Client: The target is a nitroreductase from the Terrabacteria group: MTTPDQATQERLRQFFKKYLNRFMLLMWRLGFGSYLNRPELSGRIMVLTHTGRKTGLRRQTPVNFAIVEGDVYCVAGFGGISDWYRNILADPQVEVWLPEGWWAGIAENISDNPQRIHIIRQVMIASGFAARLAGIDPLRISAEQLAKVSASYPLIHIRRLEARTGLGGPGDLAWVWPWTTAILVILLLFRPRSRRSQ

The starting nanobody, numbered sequentially, is: EVQLVESGGGLVQPGGSLRLSCAASGGTSSYLAMGWFRQAPGKEREFVAAIFRRTGRTAYADSVKGRFTISADNSKNTAYLQMNSLKPEDTAVYYCAKLTEGLDYDWGQGTLVTVSS

Predicted complex (target, then binder):
Amino acid sequence: MTTPDQATQERLRQFFKKYLNRFMLLMWRLGFGSYLNRPELSGRIMVLTHTGRKTGLRRQTPVNFAIVEGDVYCVAGFGGISDWYRNILADPQVEVWLPEGWWAGIAENISDNPQRIHIIRQVMIASGFAARLAGIDPLRISAEQLAKVSASYPLIHIRRLEARTGLGGPGDLAWVWPWTTAILVILLLFRPRSRRSQ
Amino acid sequence: EVQLVESGGGLVQPGGSLRLSCAASGGTSSYLAMGWFRQAPGKEREFVAAIFRRTGRTAYADSVKGRFTISADNSKNTAYLQMNSLKPEDTAVYYCAKLTEGLDYDWGQGTLVTVSS
Repeated sequence: MTTPDQATQERLRQFFKKYLNRFMLLMWRLGFGSYLNRPELSGRIMVLTHTGRKTGLRRQTPVNFAIVEGDVYCVAGFGGISDWYRNILADPQVEVWLPEGWWAGIAENISDNPQRIHIIRQVMIASGFAARLAGIDPLRISAEQLAKVSASYPLIHIRRLEARTGLGGPGDLAWVWPWTTAILVILLLFRPRSRRSQ
Repeated sequence: EVQLVESGGGLVQPGGSLRLSCAASGGTSSYLAMGWFRQAPGKEREFVAAIFRRTGRTAYADSVKGRFTISADNSKNTAYLQMNSLKPEDTAVYYCAKLTEGLDYDWGQGTLVTVSS
């Protein structure tokens, strides 16, 4: 049974996750997506676009991912069912913002992949500290134990379709940085000179 | 057991057209999308087109966009692929696929399309 402290901690975690997601999305739009992909810290992160199953509205969620043999994989939640996973079960049409670009895609569950455990390990390695916060050391856990603890985790393949470009994508606000840099250089080059004193 | 049966393949000249059909048999009606993949000799199976049941939206591979059109007739549980302006590089075995509620594919047997003069 979950104690009151655990229920309160879960609600606080969901609150911070919501605001962290908004911050991460802004960073991706500003062009920091590929620069902030650090496996040893926040891990490899893509932005998954999915459709709200109740509202029909576009949703975007940062999700840890790995590329294995050219294919994009992610794992649904650690210990719980994620809203993005429920949404793709209702509508598997997705988009992904990867460090390399922006793609339309189809979400696929690989229910009979003989490499399932290997792929899950790679996603958890790519999660940075997230797996360890969930109590899993992906570098040390045995394949047998990983199969046991991950038995309920859906492994999702994102089949990339057409590449996307233009407004509403990753880095669509990155234009601010060349202008900010140019202004700073101008200010540094044309700053008032100290008067020479005696 | 659900079986997907493709039809409409054959030999056609470059610039020609074919219409592929995919009918589901065996009584299941639940799916998230229907679509087509193709596999040319010596190549991996590649995505061609899909139509999503809930929204009716379509998706196409870049190589066929503008030339191929996917549609569905839900009353007949059938998906169609209209292939126009066919090129020799479209030669492949075309597989119908149904994306189930588990996000797994059910596959058809395949139908050969050959584009040659």

Consultant: All structures and binding effects here are computed, not measured.

Client: The binder's CDR3 residue Leu99 rests against target Pro92. Does tyrosine in its place give the target a stronger partner?

Consultant: No, a weaker one is predicted, with no reliable pose. The ring may not fit among its present neighbors.

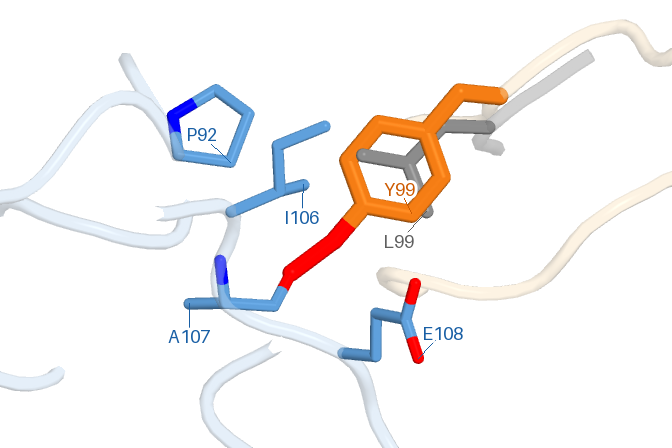
Tyrosine in place of Leu99 near target Pro92 and Glu108, with the old side chain gray, the new orange and target residues blue. The close-ups each come from a single predicted structure, whose polar contacts are dashed; only those that persist from model to model count as bonds in the text.

Client: Does leucine in place of Arg54, a CDR2 residue grazing target Ala90 and Asp91, improve binding?

Consultant: No, predicted binding worsens and the pose becomes uncertain. A hydrophobic group probably suits this acidic edge less well.

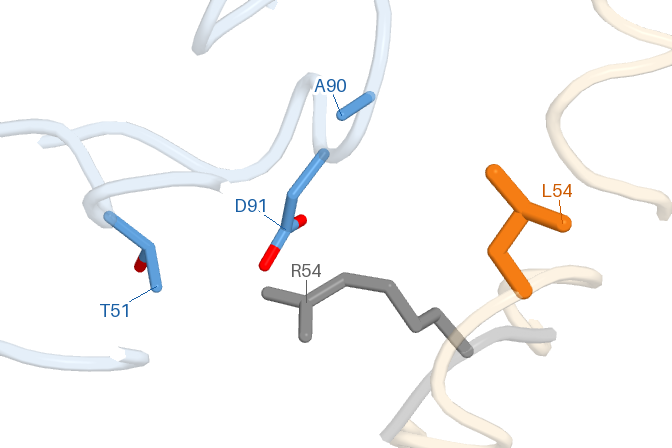
Leucine in place of Arg54, with target Ala90 and Asp91.

Client: CDR3's Asp104 only brushes target Asn109. Is arginine there an upgrade?

Consultant: Yes, a large predicted upgrade, and it becomes the working design. Arg104 packs against Asn109, while binder Thr55 gains a hydrogen bond to target Gln93. Longer reach may help, as may removing negative charge near target Glu108.

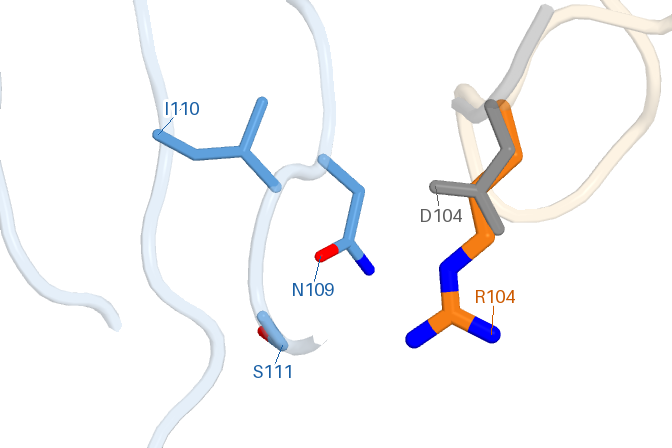
Arginine in place of Asp104, with target Asn109, Ile110 and Ser111.

Client: CDR2's Phe52 lies against target Pro92, Gln93 and Ile106. What does leucine in its place do to the complex's strength?

Consultant: It weakens it sharply in the predictions, leaving no dependable pose. Leucine probably cannot cover this patch as a flat ring does.

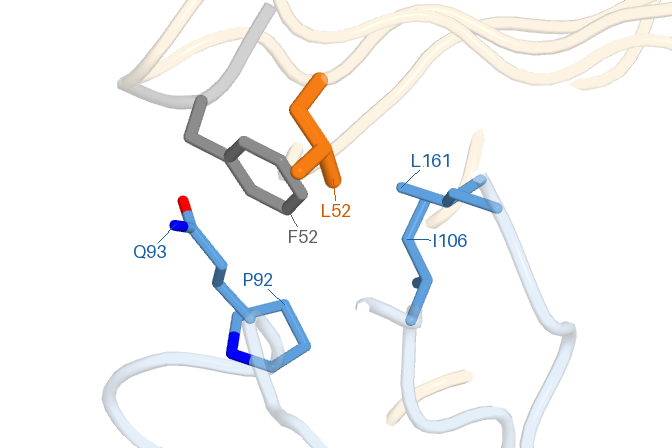
Leucine in place of Phe52, with target Pro92, Gln93 and Ile106.

Client: Take aspartate in place of Leu32, glutamine in place of Arg54 and glycine in place of Leu99. Both leucines touch target Pro92, Leu99 also meets Ile106, and Arg54 now forms a salt bridge with target Asp91. Is this a stronger partner?

Consultant: No, a much weaker one is expected, without a credible pose. Lost hydrophobic packing and less favorable charge could both contribute, but the edits cannot be separated.

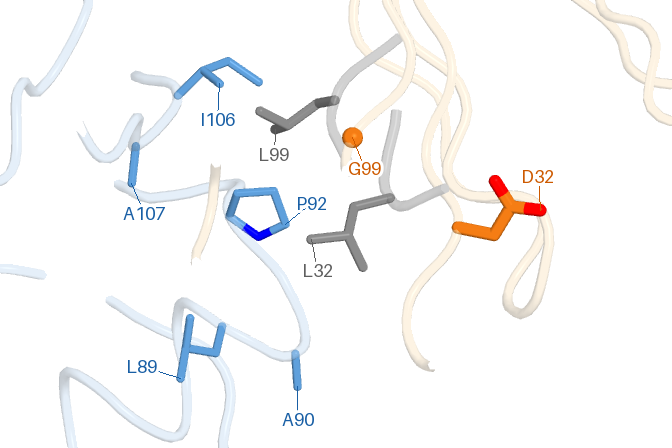
Aspartate in place of Leu32 and glycine in place of Leu99, with target Pro92 and Ile106.

Client: Does alanine in place of Leu32, CDR1's contact with target Pro92, improve binding?

Consultant: Yes, predicted binding improves, and the working design keeps it. Ala32 still touches Pro92. Binder Arg54 trades its salt bridge for a hydrogen bond to the backbone of target Arg53, and binder Arg57 takes over from Thr55 in bonding to target Gln93. A smaller side chain may let the loops settle better.

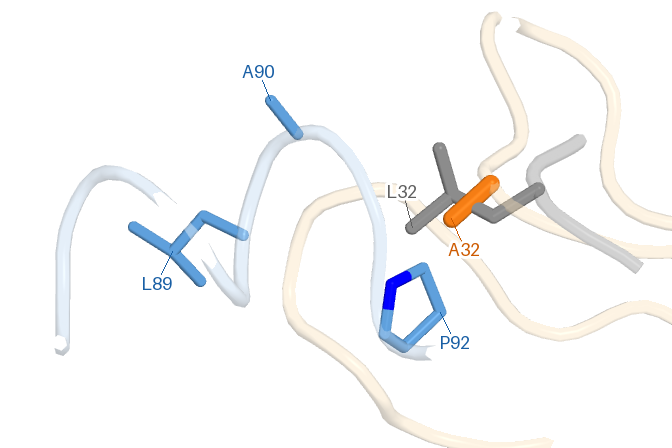
Alanine in place of Leu32, with target Leu89, Ala90 and Pro92.

Client: With Ala32 present, is tyrosine in place of Leu99, still against target Pro92, an upgrade?

Consultant: No, a large predicted downgrade. Tyr99 touches target Pro92, Ile106 and Glu108 and hydrogen-bonds to the backbone of Ala107 and Glu108, but binder Leu103 loses contact with Pro92. The ring may gain its contacts by disturbing the loop.

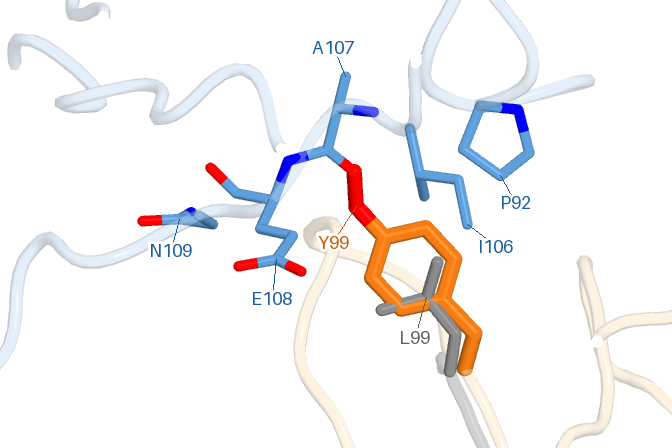
Tyrosine in place of Leu99, with target Pro92, Ile106, Ala107 and Glu108.

Client: CDR1's Ala33 has no steady target contact. What does glycine in its place do to the complex?

Consultant: It weakens it, by prediction. Gly33 makes no steady contact either, so the cause may be internal, perhaps a looser backbone.

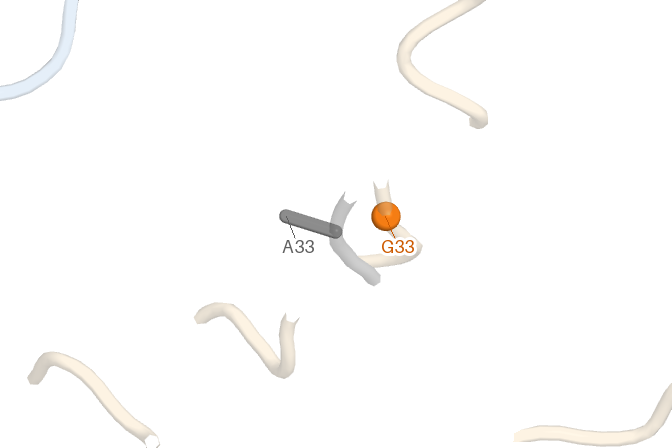
Glycine in place of Ala33, with no target residue close enough to draw.

Client: Consider tyrosine in place of Phe52, serine in place of Thr55 and glycine in place of CDR3's Glu101. Phe52 covers target Pro92, Gln93 and Ile106, Thr55 skims Asp91 and Gln93, and Glu101 skims Leu89. Does the target get a stronger partner?

Consultant: No, a weaker one is predicted. Tyr52 keeps the ring's contacts, Ser55 grazes only Gln93, and Gly101 still grazes Leu89. Such small differences do not explain the loss.

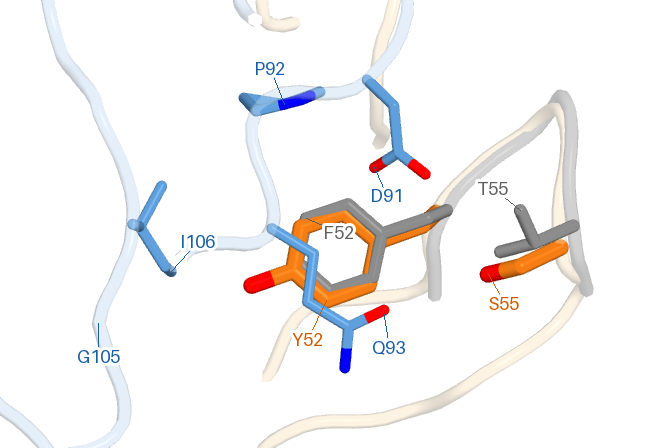
Tyrosine in place of Phe52 and serine in place of Thr55, with target Asp91, Pro92, Gln93 and Ile106.

Client: Now take aspartate in place of Ala32, asparagine in place of Arg57 and glutamine in place of CDR3's Tyr105. Ala32 touches target Pro92, while Arg57 and Tyr105 pack against and hydrogen-bond to target Gln93 and Glu108, respectively. Does binding improve?

Consultant: No, predicted binding is far worse, and no convincing pose emerges. Aspartate may be unwelcome beside Pro92, and the shorter amides may miss their partners, but no edit can be singled out.

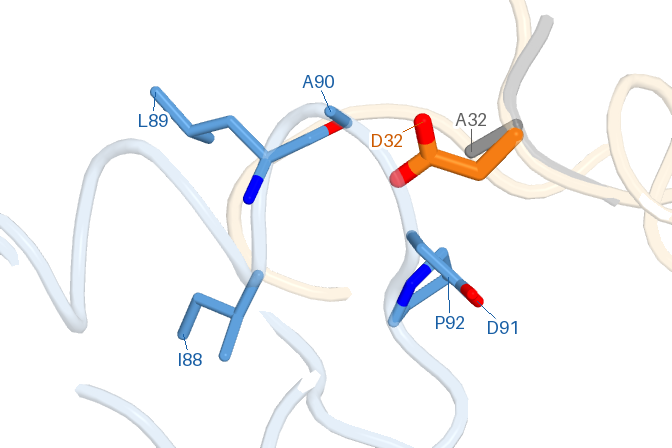
Aspartate in place of Ala32, laid onto the earlier design's pose, with target Asp91 and Pro92.

Client: Arg54 touches target Ala90 and bonds to the backbone of target Arg53. Is phenylalanine there an upgrade?

Consultant: No, a steep predicted downgrade. Phe54 hardly reaches Ala90, and its ring cannot make that hydrogen bond. As with leucine, a nonpolar replacement seems unsuited here.

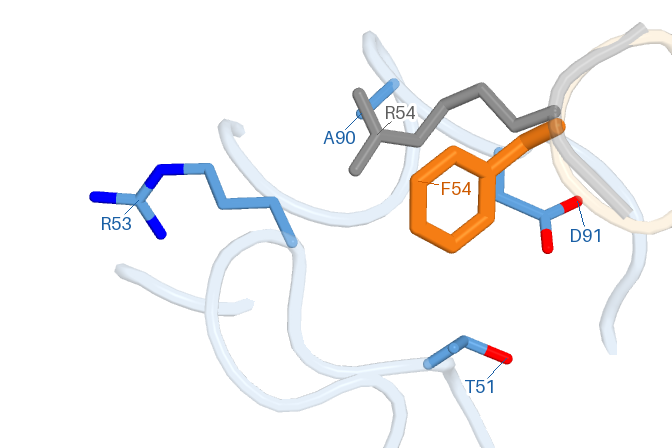
Phenylalanine in place of Arg54, with target Arg53, Ala90 and Asp91.

Client: What does arginine in place of Tyr105, the hydrogen-bond partner of target Glu108, do to the complex?

Consultant: Nothing notable is predicted, so Tyr105 stays. Arg105 forms a salt bridge with Glu108 but sits near target Arg159, so attraction and repulsion may cancel.

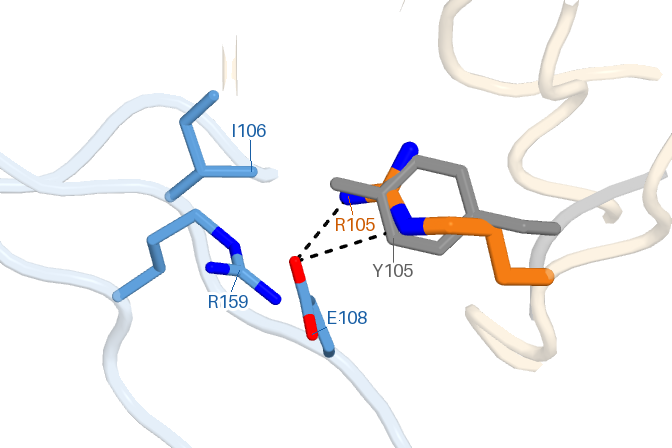
Arginine in place of Tyr105, with target Glu108 and Arg159.

Client: CDR3's Leu103 nestles among target Ile88, Leu89, Pro92, Ala107, Glu108 and Asn109, bonding backbone to backbone with Asn109. Does valine there make a stronger partner?

Consultant: No, a far weaker one is predicted, with no trustworthy pose. Shorter, beta-branched valine probably cannot fill this hollow.

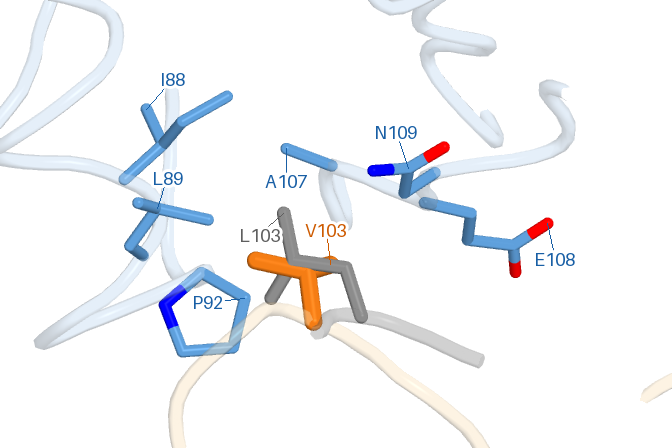
Valine in place of Leu103, with target Ile88, Leu89, Pro92 and Ala107.

Client: Combine glycine in place of Ala33, tyrosine in place of Leu99 and arginine in place of Tyr105. Ala33 lacks steady contacts, Leu99 touches target Pro92, and Tyr105 bonds to target Glu108. Does binding improve?

Consultant: Yes, predicted binding improves, and all three enter the working design, though none helps alone. Tyr99 hydrogen-bonds to Glu108, Arg105 forms a salt bridge with it while remaining near target Arg159, and Gly33 still lacks steady contact.

Binder Thr55, Thr58 and Ala59 gain contacts with target Asp91, Gln93 and Ile106, respectively. Binder Ala32 leaves Pro92, Leu103 leaves Glu108, and Arg57 loses its bond to Gln93. Perhaps glycine makes room for the new ring, which takes over the old tyrosine's role.

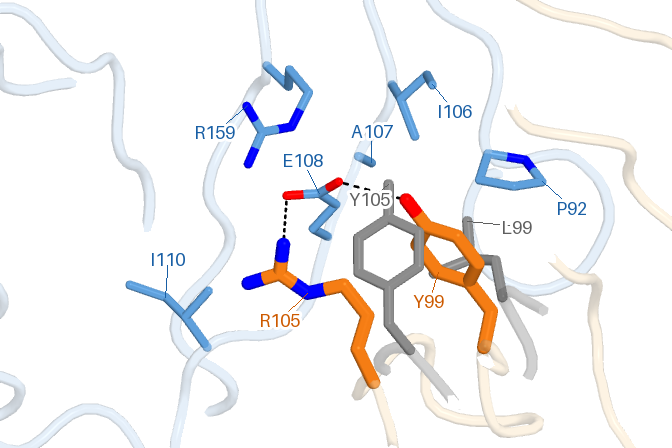
Tyrosine in place of Leu99 and arginine in place of Tyr105, with target Glu108 and Arg159.

Client: Is tryptophan in place of Tyr99, which packs against and bonds to target Glu108, an upgrade?

Consultant: No, a large predicted downgrade. Trp99 lies against target Ile106 instead. Binder Arg57 and Leu103 regain their lost contacts, but Ala59 loses Ile106. The missing hydroxyl and extra bulk are plausible causes.

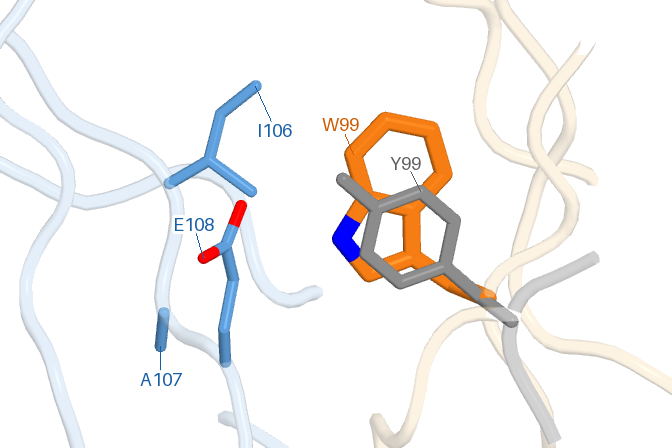
Tryptophan in place of Tyr99, with target Ile106, Ala107 and Glu108.

Client: Which design is best overall, and what does this target want?

Consultant: The design with Ala32, Gly33, Tyr99, Arg104 and Arg105, which has a confident pose and is predicted to bind far better than the start: EVQLVESGGGLVQPGGSLRLSCAASGGTSSYAGMGWFRQAPGKEREFVAAIFRRTGRTAYADSVKGRFTISADNSKNTAYLQMNSLKPEDTAVYYCAKYTEGLRRDWGQGTLVTVSS

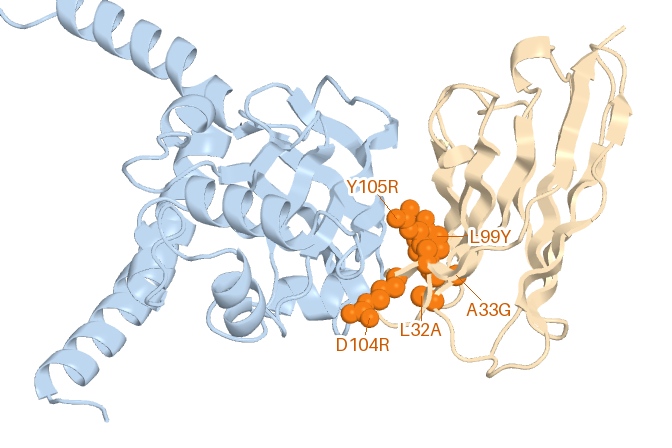
The whole final complex, target pale blue and binder pale orange, with side chains that differ from the start as orange spheres.

Consultant: The predictions favor binder Phe52's ring over target Pro92, Gln93 and Ile106, and Leu103's full length against target Leu89, Pro92 and Ala107, with CDR3 backbone bonds to Asn109. Framework Phe37 and Phe47 pack around target Arg159, and Lys65 pairs with target Glu162, though edits to these are untested.

They also favor arginine at binder positions 54 and 104, alanine at 32, and Tyr99 and Arg105 facing target Glu108 when accompanied by Gly33. They argue against shrinking 52 or 103, hydrophobic residues at 54, tryptophan at 99, and introducing Tyr99 or Gly33 alone.